Biochemist: The target is the cytotoxic translational repressor of a toxin-antitoxin stability system from Comamonadaceae: MAGGFRVVGRTDRFKKDFARLDAQQQQAVLECIRDLALNPIPTVRRYHCVSNKRPKVYSLDVFPNHSYKMTIQIEGSDVTLRRVGTHKSIDGNP

The starting nanobody, numbered sequentially, is: QVQLVESGGGLVQAGGSLRLSCAASGSISSIKVAGWYRQAPGKQRELVAAILSDGWAIYADSVKGRFTLSRDNAKNTVYLQMNSLKPEDTAVYYCNVYIGGDYWGQGTQVTVSS

Structural biologist: Every structure and every effect on binding here comes from computation, not measurement.

Biochemist: The first mutant changes nanobody Asp54 to Asn in CDR2 and Tyr98 to His in CDR3. Asp54 forms a salt bridge with target Arg10, and Tyr98 lies against target Arg34. What happens?

Structural biologist: The pair is predicted to be tolerated, without gain, so the starting design remains the parent sequence. The nanobody shifts: Asn54 hydrogen-bonds to the target's Val7 backbone and His98 meets its Leu38, perhaps offsetting the lost salt bridge.

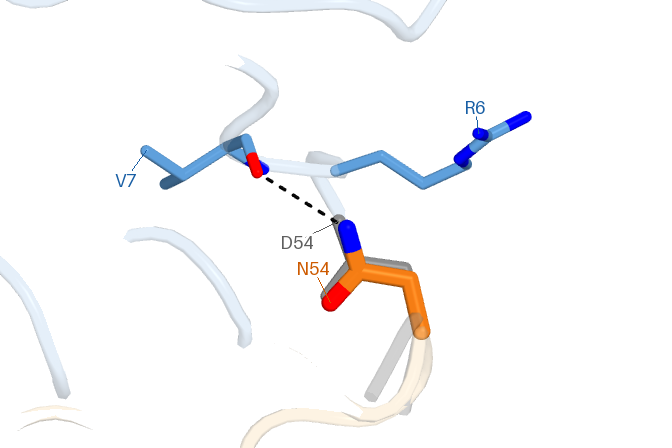
Asp54 to Asn near target Arg6 and Val7, with the old binder overlaid on the new pose (old side chain gray, new orange, target blue). Throughout, dashed lines are the polar contacts of just the one model drawn; the text follows the consensus of the predictions, so the two can differ.

Biochemist: What about Lys32 to Asn in CDR1, with Gly100 to Asn? Lys32 rests on target Ala37, which Gly100 only grazes.

Structural biologist: This is predicted to be advantageous and becomes the parent sequence. Asn32 hydrogen-bonds to the target backbone at Phe5 and Val7, while Asn100 brushes target Leu38. A short amide plausibly suits exposed backbone, though neither mutation is isolated.

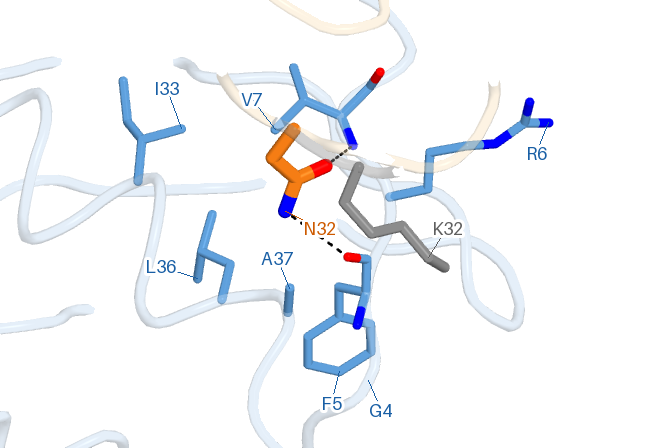
Lys32 to Asn beside target Phe5, Val7 and Ala37.

Biochemist: Next are Ser29 to Asn, Ser53 to Gly and Trp56 to Gly. On the target, Ser29 skims Arg6, Ser53 bonds to the Val7 backbone, and Trp56 covers Arg10, Phe14, Lys15 and Phe18.

Structural biologist: Together they are predicted to be damaging. All three positions lose most or all of their contact. Removing the large indole from the target's phenylalanines is probably the main cost.

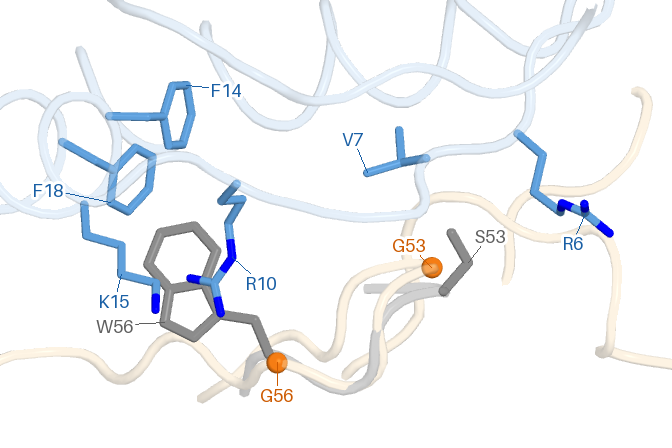
Trp56 to Gly and Ser53 to Gly, with target Val7, Arg10, Phe14 and Phe18.

Biochemist: And Ser53 to Gly with Ile58 to Phe? Ser53 has that backbone bond, and Ile58 touches target Phe18.

Structural biologist: That combination is predicted to be advantageous, and it carries forward. Phe58 spans target Phe18 and Leu30. Wider hydrophobic coverage seems to outweigh the hydrogen bond that Gly53 gives up.

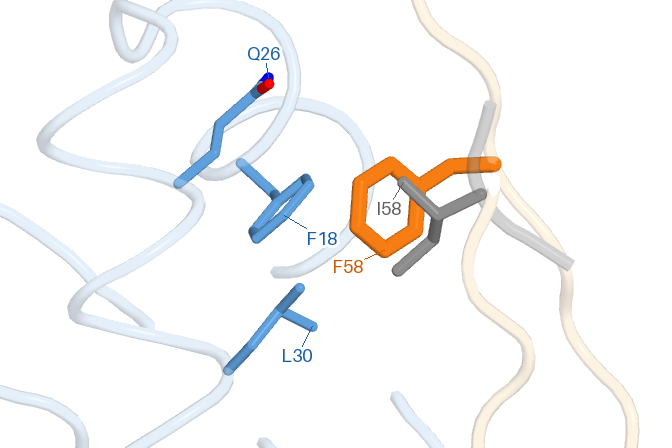
Ile58 to Phe beside target Phe18, Gln26 and Leu30.

Biochemist: Now take Val33 to Asp, Tyr98 to Arg and Asp102 to Ser. All three contact target Arg34, Asp102 through a salt bridge. Val33 also touches target Ile33, and Tyr98 target Leu38.

Structural biologist: The trio is predicted to be advantageous, giving a new parent sequence. The pose moves, and Asn32 loses its backbone bonds. Asp33 takes over the salt bridge to target Arg34, while Arg98 pairs with target Glu31 and Asp35. Matching this helix's charges likely compensates for placing two arginines close together.

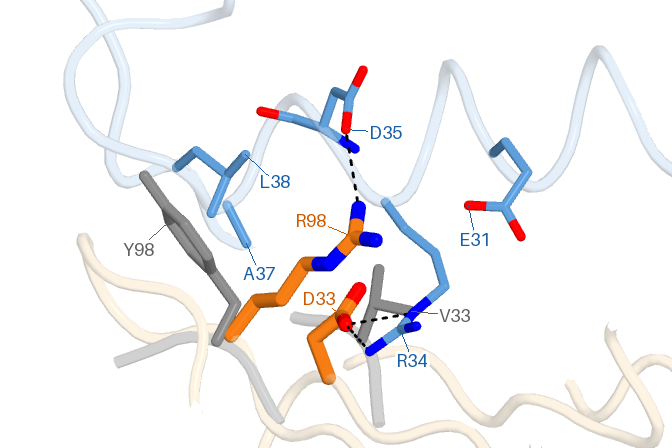
Tyr98 to Arg and Val33 to Asp by target Glu31, Arg34 and Asp35, with the old binder overlaid on the new pose.

Biochemist: How about Gly35 to Ala, Leu52 to Asp and Phe58 to Tyr? On the target, Gly35 grazes Arg34, Leu52 touches Val7 and Ile33, and Phe58 meets Phe18, Gln26, Gln27 and Leu30.

Structural biologist: They are predicted to be damaging. Ala35 reaches target Arg34 and Asp52 pairs with target Arg10, but Asp52 leaves the target's Ile33 and Tyr58 both glutamines. Added polarity may suit this largely hydrophobic patch poorly.

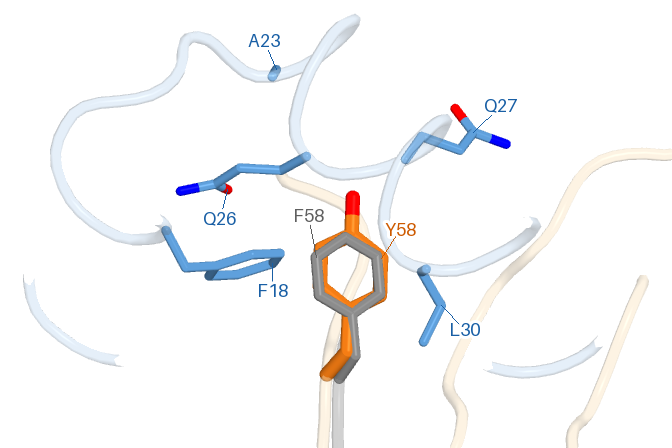
Phe58 to Tyr near target Phe18, Gln26, Gln27 and Leu30.

Biochemist: Consider Trp56 to Phe with Asn100 to Ser. Trp56 now touches target Arg10, Phe14, Phe18, Leu30 and Ile33, and Asn100 bonds backbone to backbone with target Ala37 and Asn39.

Structural biologist: This mutant is predicted to be damaging. Ser100 preserves the backbone bonds, but Phe56 retains only target Arg10. A single ring appears too small to reach the hydrophobic residues.

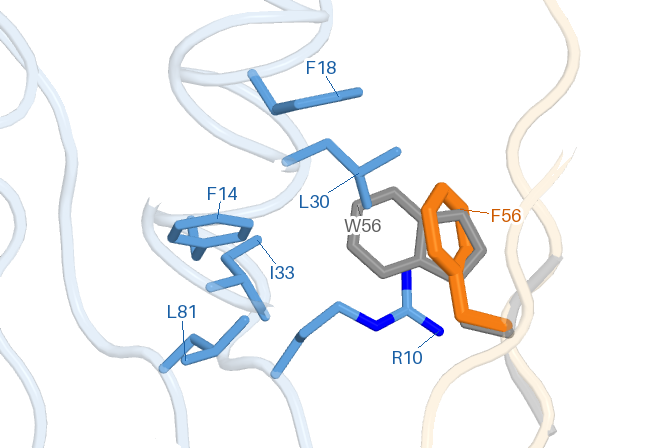
Trp56 to Phe among target Arg10, Phe14, Phe18 and Ile33.

Biochemist: What of Gly53 to Asn and Arg98 to Tyr? Gly53 skims target Arg6 and Val7, while Arg98 bridges to target Glu31 and Asp35.

Structural biologist: The change is predicted to be damaging. In a shifted pose, Asn53 finds no steady partner and Tyr98 only leans on target Arg34. The missing salt bridges are the likeliest explanation.

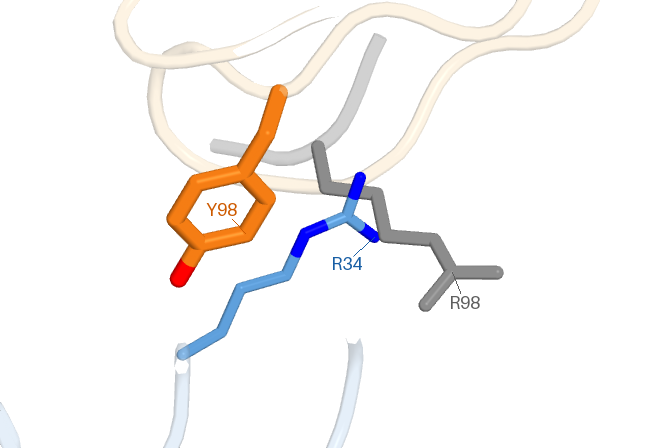
Arg98 to Tyr beside target Arg34, with the old binder overlaid on the new pose.

Biochemist: Then comes Ile28 to Thr with Asn32 to Lys. Ile28 has no stable contact, and Asn32 sits against target Arg6.

Structural biologist: These are predicted to be damaging. Thr28 stays clear, Lys32 only brushes the target, and Arg98 loses its link to target Glu31. Lysine may be unwelcome near the positive charge of target Arg6.

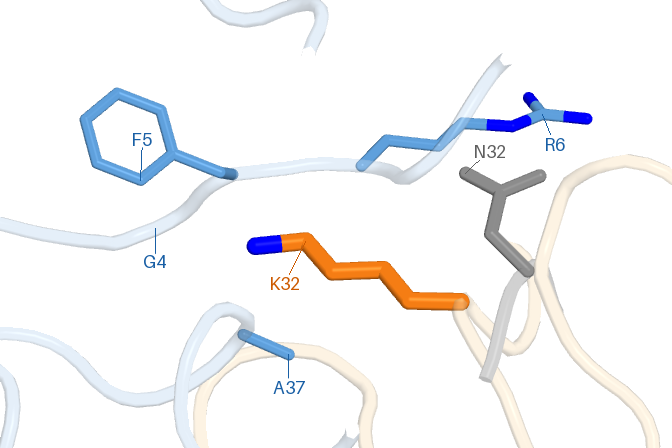
Asn32 to Lys near target Gly4, Phe5, Arg6 and Ala37.

Biochemist: And Asn32 to Gly, Gly35 to His and Ser102 to Asp? Asn32 touches target Arg6, while the others lightly meet target Arg34 and Leu38, respectively.

Structural biologist: That set is predicted to be severely damaging. The nanobody shifts, Gly32 makes little contact and Asp102 nothing steady. His35 presses on target Arg34, and Asp33 loses its salt bridge there, possibly crowded out by the histidine.

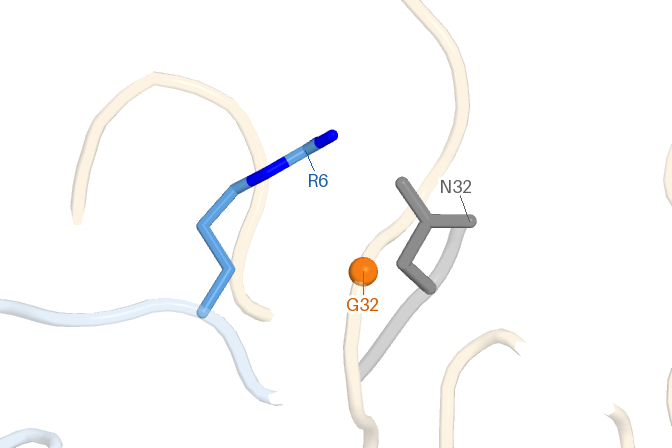
Asn32 to Gly near target Arg6, with the old binder overlaid on the new pose.

Biochemist: Suppose we change Leu52 to Asp and Arg98 to Ile. Leu52 rests on target Val7 and Ile33, and Arg98 pairs with target Glu31 and Asp35.

Structural biologist: Doing so is predicted to be highly damaging. No reliable binding arrangement emerges, so new contacts cannot be assigned. Losing hydrophobic packing and charge pairing at once is presumably too much.

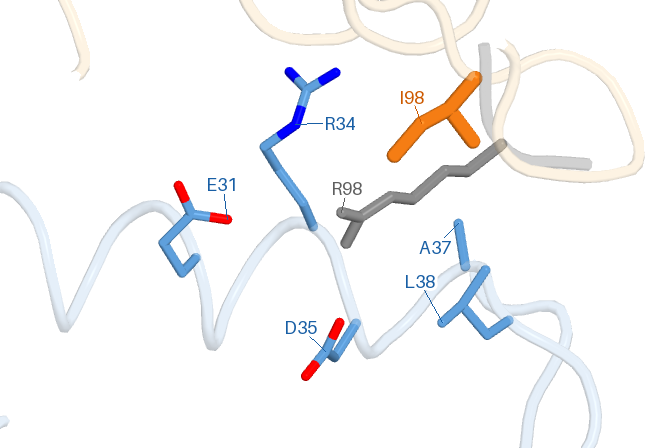
Arg98 to Ile, with target Glu31, Arg34 and Asp35.

Biochemist: What about Gly53 to Ile and Asp54 to Asn? Gly53 grazes target Arg6 and Val7. Asp54 bonds backbone to backbone with that valine and pairs with target Arg10.

Structural biologist: Both together are predicted to be tolerated, leaving the parent sequence unchanged. The pose shifts, Ile53 brushes target Phe5, and Asn54 bonds to the target's Val7 backbone. Again, the salt bridge at position 54 looks dispensable.

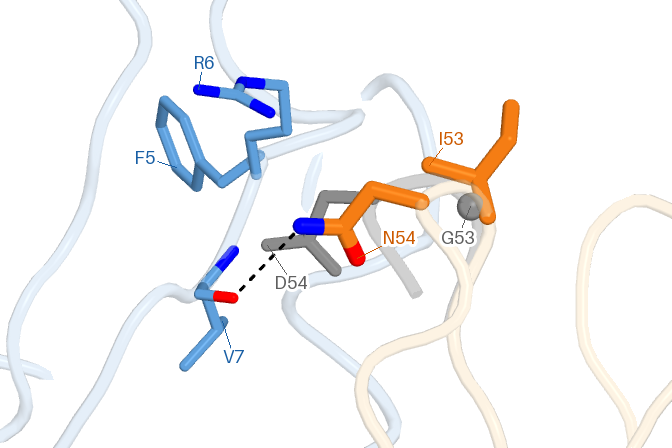
Asp54 to Asn and Gly53 to Ile near target Phe5, Arg6 and Val7, with the old binder overlaid on the new pose.

Biochemist: Next is Ala34 to Leu with Gly53 to Asn. Ala34 hardly touches target Arg34, and Gly53 skims target Arg6 and Val7.

Structural biologist: This pair is predicted to be advantageous and is adopted. Asn53 lies against target Arg6 and hydrogen-bonds to the Val7 backbone. It found no such partners alongside Tyr98, so its value probably depends on the pose. Leu34 adds no contact that would explain the gain.

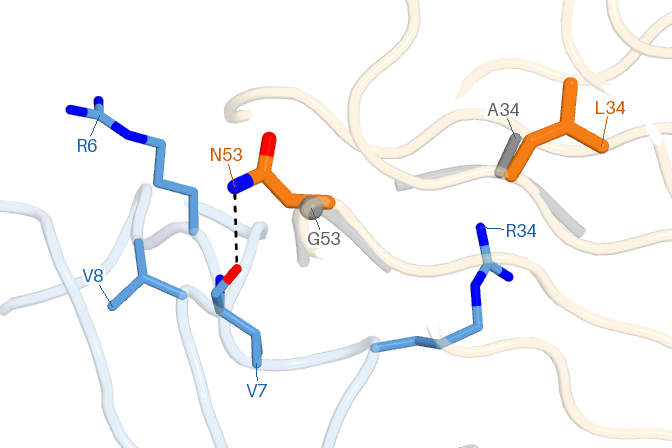
Gly53 to Asn and Ala34 to Leu, with target Arg6, Val7 and Arg34.

Biochemist: How do Asp33 to Leu and Phe58 to Leu fare? Asp33 pairs with target Arg34, and Phe58 covers target Phe18, Gln26, Gln27 and Leu30.

Structural biologist: They are predicted to be strongly damaging. Leu33 makes a backbone hydrogen bond with target Arg34 but no salt bridge, and Leu58 misses both glutamines. Either loss could contribute.

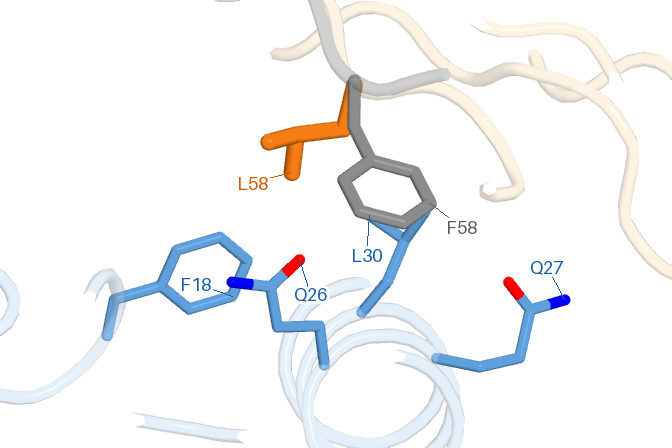
Phe58 to Leu beside target Phe18, Gln26, Gln27 and Leu30.

Biochemist: And Asp33 to Ser with Leu34 to Ala? Asp33 has its salt bridge to target Arg34, which Leu34 only grazes.

Structural biologist: This too is predicted to be damaging. Ser33 hydrogen-bonds to the arginine and Ala34 still grazes it, while Arg98 loses target Glu31. A neutral hydroxyl seems a poor substitute for the carboxylate.

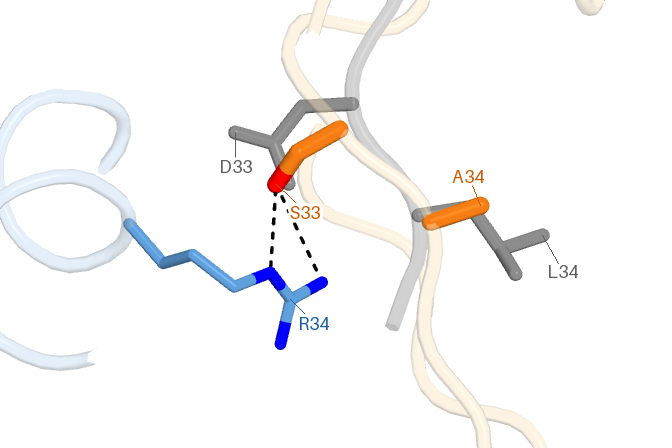
Asp33 to Ser and Leu34 to Ala beside target Arg34.

Biochemist: What about Asp54 to Asn with Arg98 to Pro? Asp54 lies along target Val7 and Val8, and Arg98 bridges to target Glu31 and Asp35.

Structural biologist: The mutant is predicted to be severely damaging, with no dependable pose. Since Asn54 was tolerated in other combinations, suspicion falls on proline, which removes the charge and may distort CDR3.

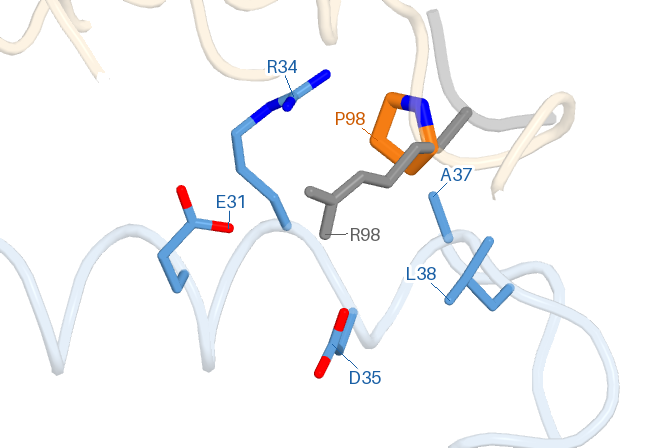
Arg98 to Pro near target Glu31, Arg34 and Asp35, with the mutant overlaid on the earlier design's pose.

Biochemist: Which design comes out best overall?

Structural biologist: The current parent sequence, with a confidently modelled interface and predicted binding far better than at the start. It carries Asn32, Asp33, Leu34, Asn53, Phe58, Arg98, Asn100 and Ser102: QVQLVESGGGLVQAGGSLRLSCAASGSISSINDLGWYRQAPGKQRELVAAILNDGWAFYADSVKGRFTLSRDNAKNTVYLQMNSLKPEDTAVYYCNVRINGSYWGQGTQVTVSS

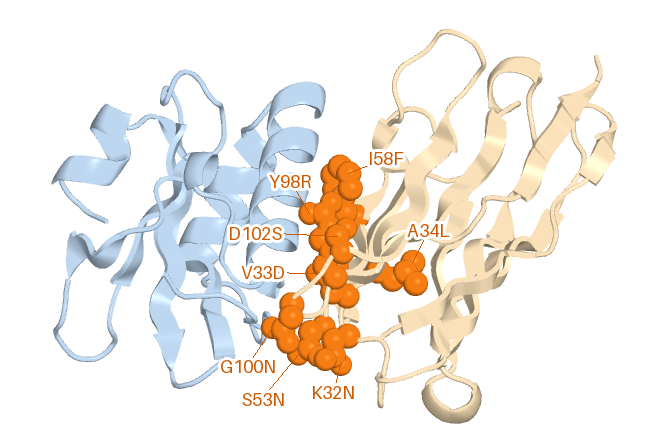
The final complex, target pale blue and nanobody pale orange, with side chains that differ from the start as orange spheres.

Biochemist: So what does this target want from a binder?

Structural biologist: The predictions favor complementary charges along its helix: nanobody Asp33 for target Arg34, and Arg98 for target Glu31 and Asp35, supported by hydrogen bonds from framework Tyr37. Its hydrophobic patch of Phe14, Phe18, Leu30 and Ile33 suits the nanobody's Leu52, Trp56 and Phe58. Its exposed backbone takes hydrogen bonds from nanobody Asn53 and Asp54 at Val7, and from Asn100 at Ala37 and Asn39.

Although the mutations came in groups, the predictions argue against neutralizing nanobody position 33 or 98, shrinking the aromatics at 56 or 58, putting a charge at 52, or enlarging Gly35.